# Mutating a nanobody against KLRG1

The target is killer cell lectin-like receptor subfamily G member 1 (KLRG1).

Target sequence: CPDRWMKYGNHCYYFSVEEKDWNSSLEFCLARDSHLLVITDNQEMSLLQVFLSEAFSWIGLRNNSGWRWEDGSPLNFSRISSNSFVQTCGAINKNGLQASSCEVPLHWVCKK

Starting nanobody, numbered sequentially along the chain: EVQLVESGGGLVQAGGSLRLSCVASGIIIRKNIMAWYRQPPGNERDWVATINSSGTVEADSVKGRFTVSRDNAKNTLYLQMNSLEPEDTATYYCWDMDNDIWGQGTLVTVSS

Predicted structure:
């Protein structure tokens, strides 16, 4: 894995200390041959939540006629909280998934 | 001044044990996400273990052998290393993710 990235299983994870909006977070990950975090199951989610606090982090999850990961798969193992239908980008903290406005600066997680 | 100071490194025979300490001053680490990283000679820093207020996770390469913990009364992070192997030879760093602060490191050398 690149310096400062977390190696777990066959993957490398980057937990940012900075904040960016969702699109800028995606661009950061893409520039490093990675993508915003796509979570495959509850086991992976629980593991990664140890690296998270109350603050939210952007992940590769969007609502485009249903909540879908950026790899195209549907969100099927967890619920996501939302305060408004206009909150179309997904974020995660130590407690779970939350919809937020894509322009809000948050931390982010890259996976590769 | 905010500092993280590692100690407890040294030379140990394969199969042996060491306990590393990381003493924090100028900050309170009780609620922070804290991690251990290691840098083998001539290589990138590899993630070892992470602790937050809810739990811990260890890298696959050290799971079952290394345990991260903290003593909030002493404001100190620990890494218990058992069943040490020559590939565990590295400089070990503690990291406060919330404040983005690294210690100066403590060298661990495992001889065969």
């Amino acid at each position: 894995c690149p310096d400062r990235w977390m190696k777990y299983g066959n993957h490398c994870y980057y937990f940012s200390v900075e904040e960016k909006d969702w699109n800028s977070s995606l661009e950061f990950c893409l520039a490093r041959d990675s993508h915003l975090l796509v979570i495959t199951d509850n086991q992976e989610m629980s593991l990664l939540q140890v690296f998270l606090s109350e603050a939210f982090s952007w992940i590769g999850l969007r609502n485009n006629s249903g909540w879908r990961w950026e790899d195209g798969s549907p969100l099927n193992f967890s619920r996501i909280s939302s305060n408004s239908f206009v909150q179309t980008c997904g974020a995660i903290n130590k407690n779970g998934l939350q919809a937020s406005s894509c322009e809000v600066p948050l931390h982010w997680v890259c996976k590769k | 001044e905010v500092q993280l100071v590692e100690s407890g490194g040294g030379l140990v025979q394969a199969g042996g044990s060491l306990r590393l300490s990381c003493v924090a001053s100028g900050i309170i680490i009780r609620k922070n996400i804290m991690a251990w990283y290691r840098q083998p000679p001539g290589n990138e820093r590899d993630w070892v273990a992470t602790i937050n207020s809810s739990g811990t996770v260890e890298a696959d390469s050290v799971k079952g052998r290394f345990t991260v913990s903290r003593d909030n009364a002493k404001n100190t992070l620990y890494l218990q290393m058992n069943s040490l192997e020559p590939e565990d030879t590295a400089t070990y760093y503690c990291w406060d993710m919330d404040n983005d602060i690294w210690g100066q490191g403590t060298l661990v050398t495992v001889s065969s």

All structures and outcomes here come from computational prediction, not measurement.

## D to N at position 98

Changing D to N at position 98, in CDR3, ranks lower than the starting design, our initial template. The binder's D98 has no steady target contact, yet with the neutral amide in its place the nanobody has no reliable modelled pose. The contacts do not explain the loss.

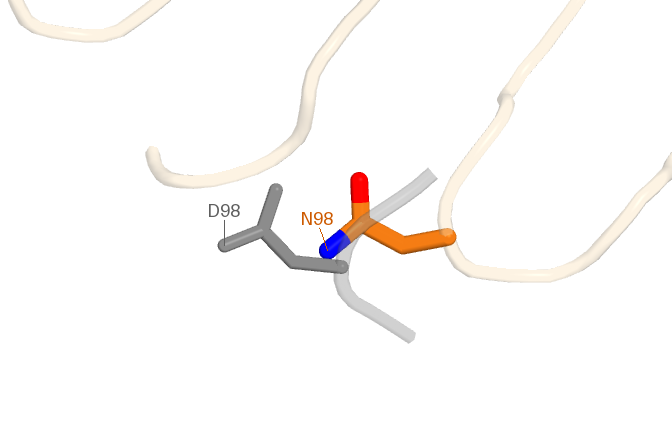
D to N at position 98, with no target residue near enough to draw; close-ups show old side chains in gray, new ones in orange and target residues in blue. Throughout, dashed lines are the polar contacts of just the one model drawn; a bond that most other predictions lack is treated as absent in the text.

## I to F at position 33 and A to S at position 59

Predicted affinity falls with I to F at position 33 (CDR1) and A to S at position 59 (CDR2). The binder's I33 rests against the target's F51, L52 and S53, while A59 makes no consistent contact. The mutant cannot be placed confidently. An aromatic ring may crowd position 33, but the mutations' effects cannot be separated.

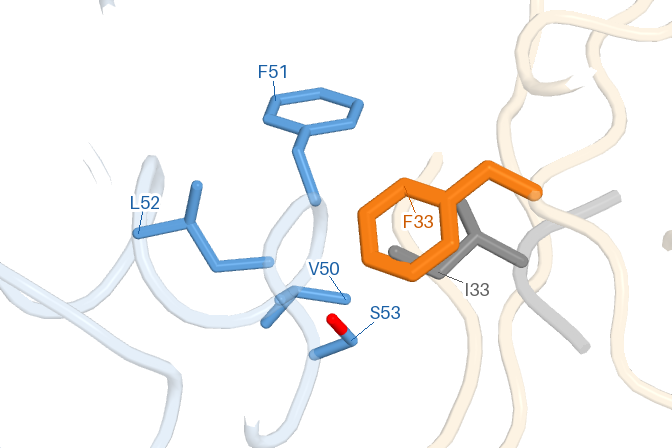
I to F at position 33, with target residues V50, F51, L52 and S53.

## N to Q at position 52 and S to G at position 53

Two CDR2 mutations, N to Q at position 52 and S to G at position 53, come out behind in the prediction. The binder's N52 lies against target V50 and hydrogen-bonds to its backbone, while the binder's S53 grazes target K94. The mutant's pose is uncertain. A longer amide might misalign the hydrogen bond, or glycine might loosen the loop.

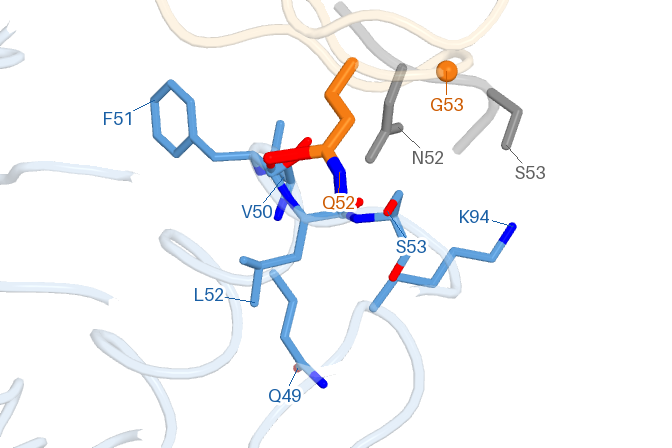
N to Q at position 52 and S to G at position 53, with target residues Q49 through S53 and K94.

## T to F at position 50

With T to F at position 50, in CDR2, the modelled interface deteriorates. The binder's compact T50 sits against F51 of a target helix, whereas the mutant finds no convincing placement. Aromatic rings often pair well, but there may be no room for another here.

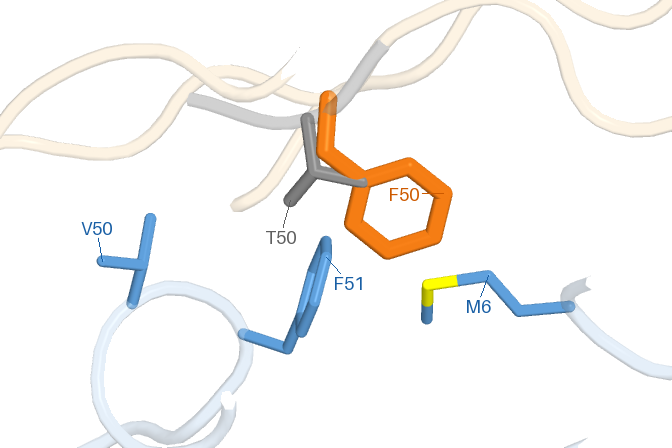
T to F at position 50, with target residues M6, V50 and F51.

## M to I at position 97

The design with M to I at position 97, in CDR3, ranks lower. The binder's M97 leans on F15 in a target strand, and isoleucine leaves the binding geometry unresolved. Both side chains are hydrophobic, so methionine's flexible, unbranched shape may be what matters.

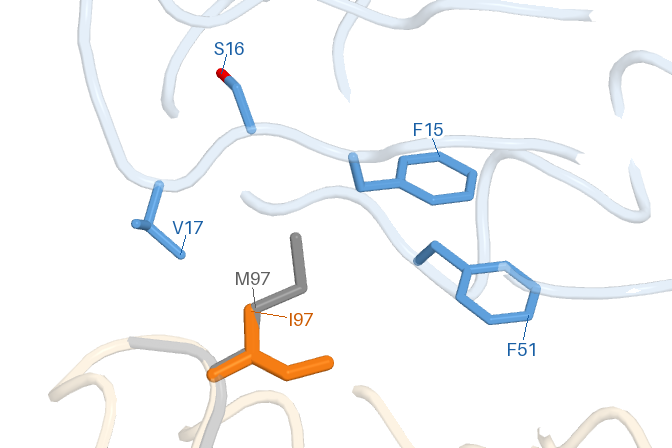
M to I at position 97, overlaid on the template's pose, with target residues F15, S16, V17 and F51.

## S to T at position 54

Predicted affinity rises with S to T at position 54, in CDR2. Neither side chain contacts the target steadily, so the contacts offer no explanation. Threonine's extra methyl group could act indirectly, by restricting the loop's shape. This design becomes the template.

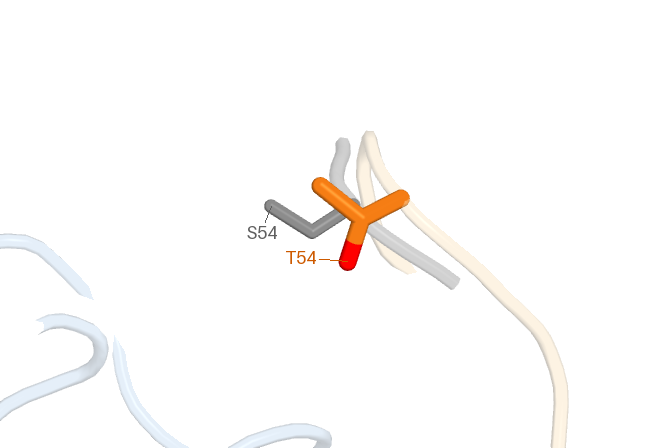
S to T at position 54, with no target residue near enough to draw.

## S to G at position 53

On its own, S to G at position 53 ranks far lower than the new template. The binder's S53 only brushes target K94, but with glycine no dependable pose emerges. So light a contact hardly accounts for the drop, and added flexibility in CDR2 is a plausible cause.

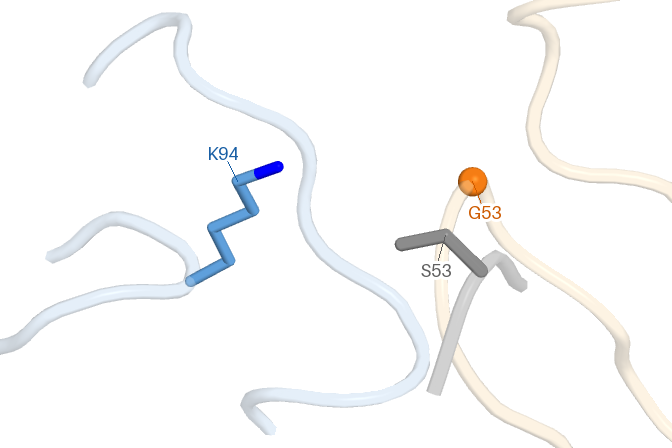
S to G at position 53, with target residue K94.

## D to Q at position 98

Mutating D to Q at position 98 leaves predicted affinity about the same. In this template the binder's D98 skims target S53, and glutamine does likewise. A negative charge therefore seems dispensable here, although asparagine fared worse in the starting design. The template keeps D98.

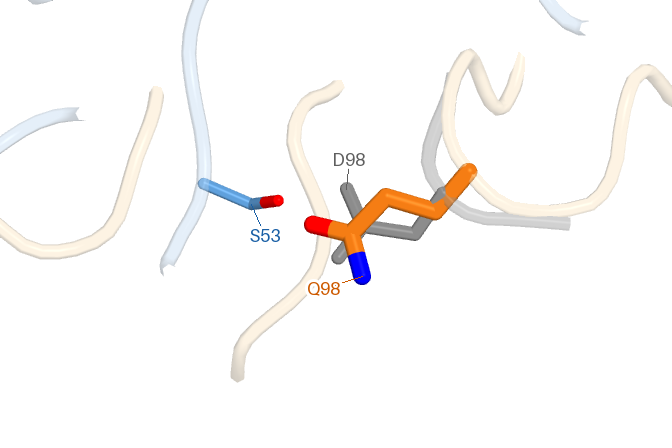
D to Q at position 98, with target residue S53.

## M to L at position 97

The modelled interface deteriorates sharply with M to L at position 97. The binder's M97 now has only glancing contact with the target's F15, V17 and F51, yet the leucine version cannot be positioned reliably. Both branched replacements have lost ground, suggesting that shape counts for more than hydrophobicity alone.

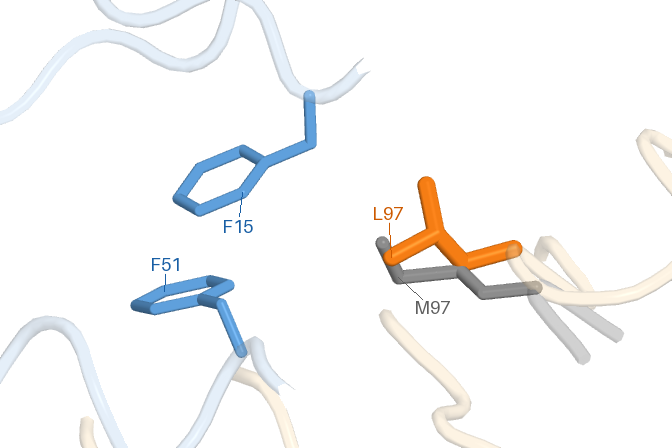
M to L at position 97, with target residues F15 and F51.

## I to K at position 33

A design with I to K at position 33 comes out far behind in the prediction. Isoleucine nestles against the target's F51, L52 and S53, while lysine yields no trustworthy pose. Burying a charge against this largely nonpolar patch is probably costly.

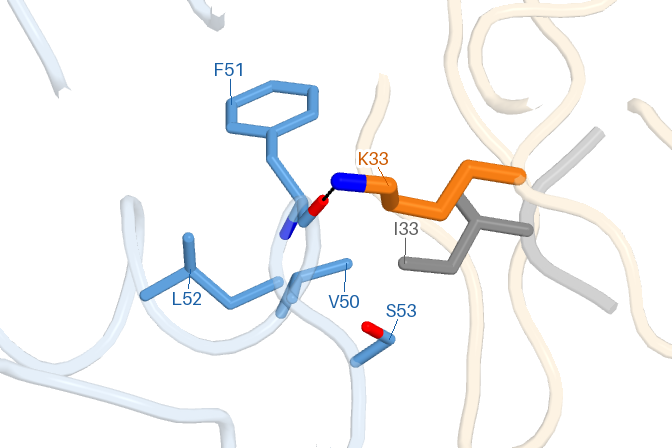
I to K at position 33, with target residues V50, F51, L52 and S53.

## D to Y at position 98

Predicted affinity falls steeply with D to Y at position 98. The binder's light touch on target S53 gives way to an uncertain pose. Tyrosine may be too bulky for this edge of the interface, though size cannot explain the earlier loss with asparagine.

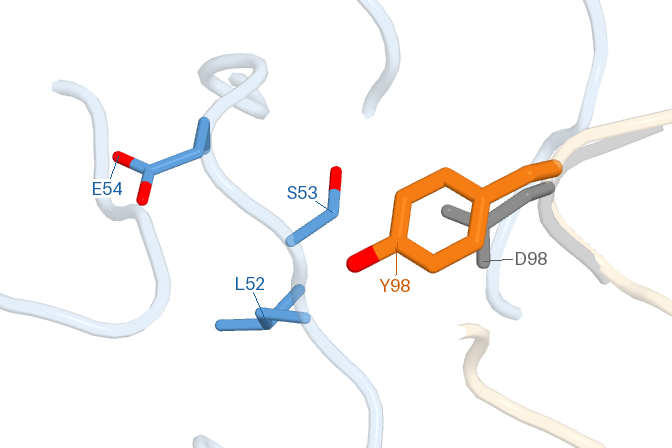
D to Y at position 98, overlaid on the template's pose, with target residues L52, S53 and E54.

## G to F at position 55 and D to T at position 100

Combining G to F at position 55 (CDR2) with D to T at position 100 (CDR3) ranks much lower. In the template, G55 just reaches target V50 and D100 rests on target V17. The mutant has no well-defined placement. The added ring, the lost charge or both could be responsible.

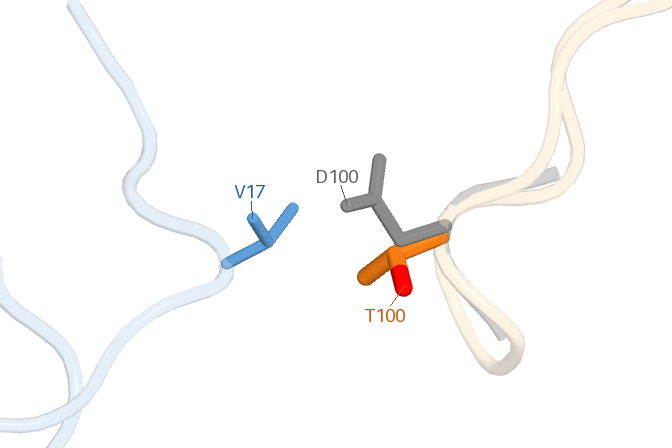
D to T at position 100, overlaid on the template's pose, with target residue V17.

## I to V at position 33 and D to N at position 100

With I to V at position 33 and D to N at position 100, the modelled interface deteriorates badly. The template uses these positions to meet the target's F51 to S53 stretch and V17, respectively. Both mutations are conservative, removing a carbon and a charge, yet the pose becomes unreliable. This design alone cannot tell us which matters.

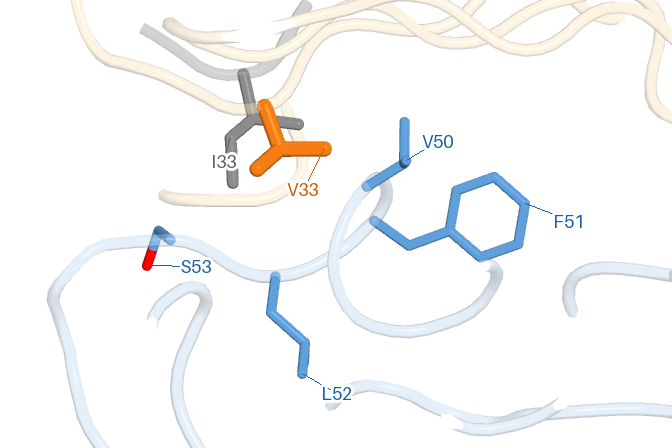
I to V at position 33, shown from the double mutant, with target residues V50, F51, L52 and S53.

## I to V at position 33

By itself, I to V at position 33 comes out ahead in the prediction. Valine keeps the packing against the target's F51, L52 and S53. Elsewhere, binder N52 gains a hydrogen bond to the backbone of target Q49, and binder S53 gains one to target K94. The smaller side chain may let CDR2 settle closer.

The comparison also points to D to N at position 100 as the cause of the previous loss. V33 joins T54 in the template.

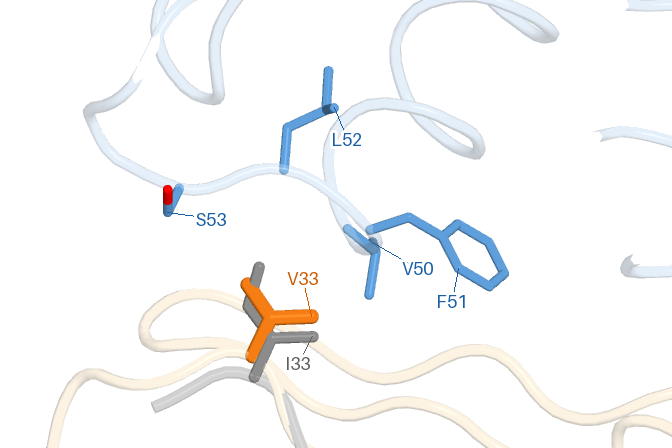
I to V at position 33, with target residues V50, F51, L52 and S53.

## T to E at position 56 and D to N at position 100

Predicted affinity falls heavily with T to E at position 56 (CDR2) and D to N at position 100. The binder's T56 grazes target V50 and D100 lies against target V17, but the mutant cannot be docked with confidence. Suspicion again falls on losing D100, although its packing does not explain a need for charge. The effect of E56 alone is unknown.

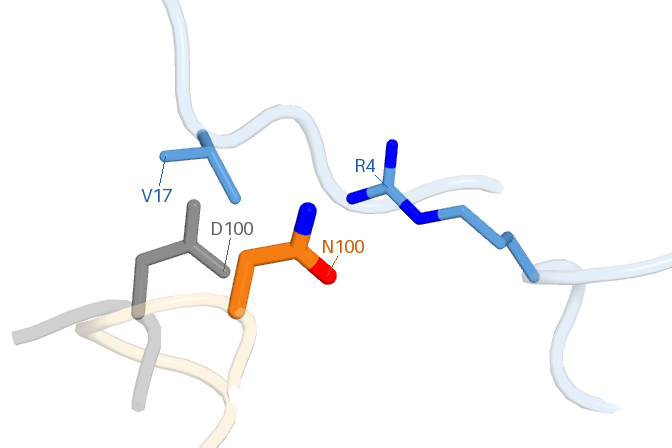
D to N at position 100, with target residues R4 and V17.

## G to D at position 55 and D to E at position 98

The modelled interface improves with G to D at position 55 and D to E at position 98. Both marginal contacts become firmer packing, binder D55 against target V50 and binder E98 against target S53. Longer reach may help, but neither mutation can be credited separately.

Binder R45 also gains a backbone-to-backbone hydrogen bond with target R4, and binder V57 now meets target F51. In exchange, V33 loses its packing on target L52, and the recently gained hydrogen bonds to target Q49 and K94 disappear. Both mutations are kept.

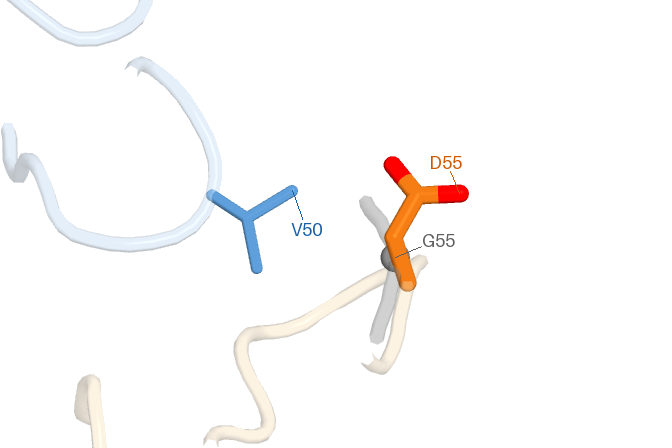
G to D at position 55, with target residue V50.

## What the target wants from a binder

The best design carries V33, T54, D55 and E98. It ranks far higher than the start, with a moderately confident predicted interface.

Final sequence: EVQLVESGGGLVQAGGSLRLSCVASGIIIRKNVMAWYRQPPGNERDWVATINSTDTVEADSVKGRFTVSRDNAKNTLYLQMNSLEPEDTATYYCWDMENDIWGQGTLVTVSS

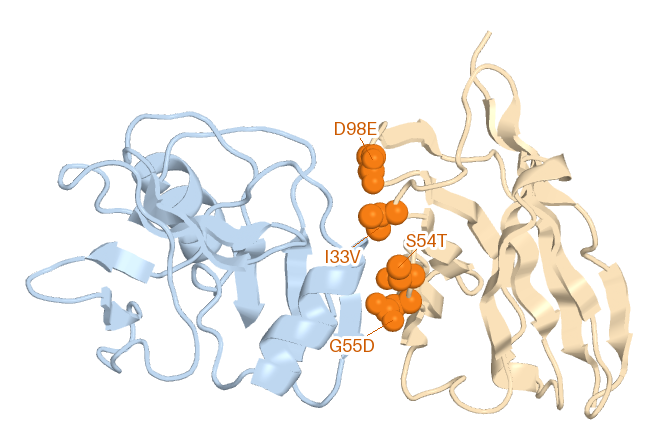
The final complex, with the target in pale blue, the binder in pale orange and side chains that differ from the start as orange spheres.

The predictions favor compact side chains around the target's helical L47, V50 and F51, supplied by the binder's V33, T50, N52, D55 and V57. N52 also hydrogen-bonds to the backbone of target V50.

The nanobody's framework, never mutated here, holds the target's N-terminal stretch. Binder R45 forms a salt bridge with target D3, which binder E44 also touches. Binder Y37 and D60 hydrogen-bond to the backbones of target R4 and G9, respectively, and the large ring of binder W47 covers target M6, Y8 and F51.

In CDR3, the predictions favor keeping W95 against target R4 and V17, unbranched methionine at 97, aspartate at 100, and glutamate at 98 when paired with D55. In CDR2 they prefer serine at 53 and threonine at 54. They argue against lysine at 33, aromatic rings at 50 or 98, glycine at 53, branched residues at 97 and asparagine at 98 or 100. Phenylalanine at 33 or 55 is also suspect, though each appears only alongside another mutation.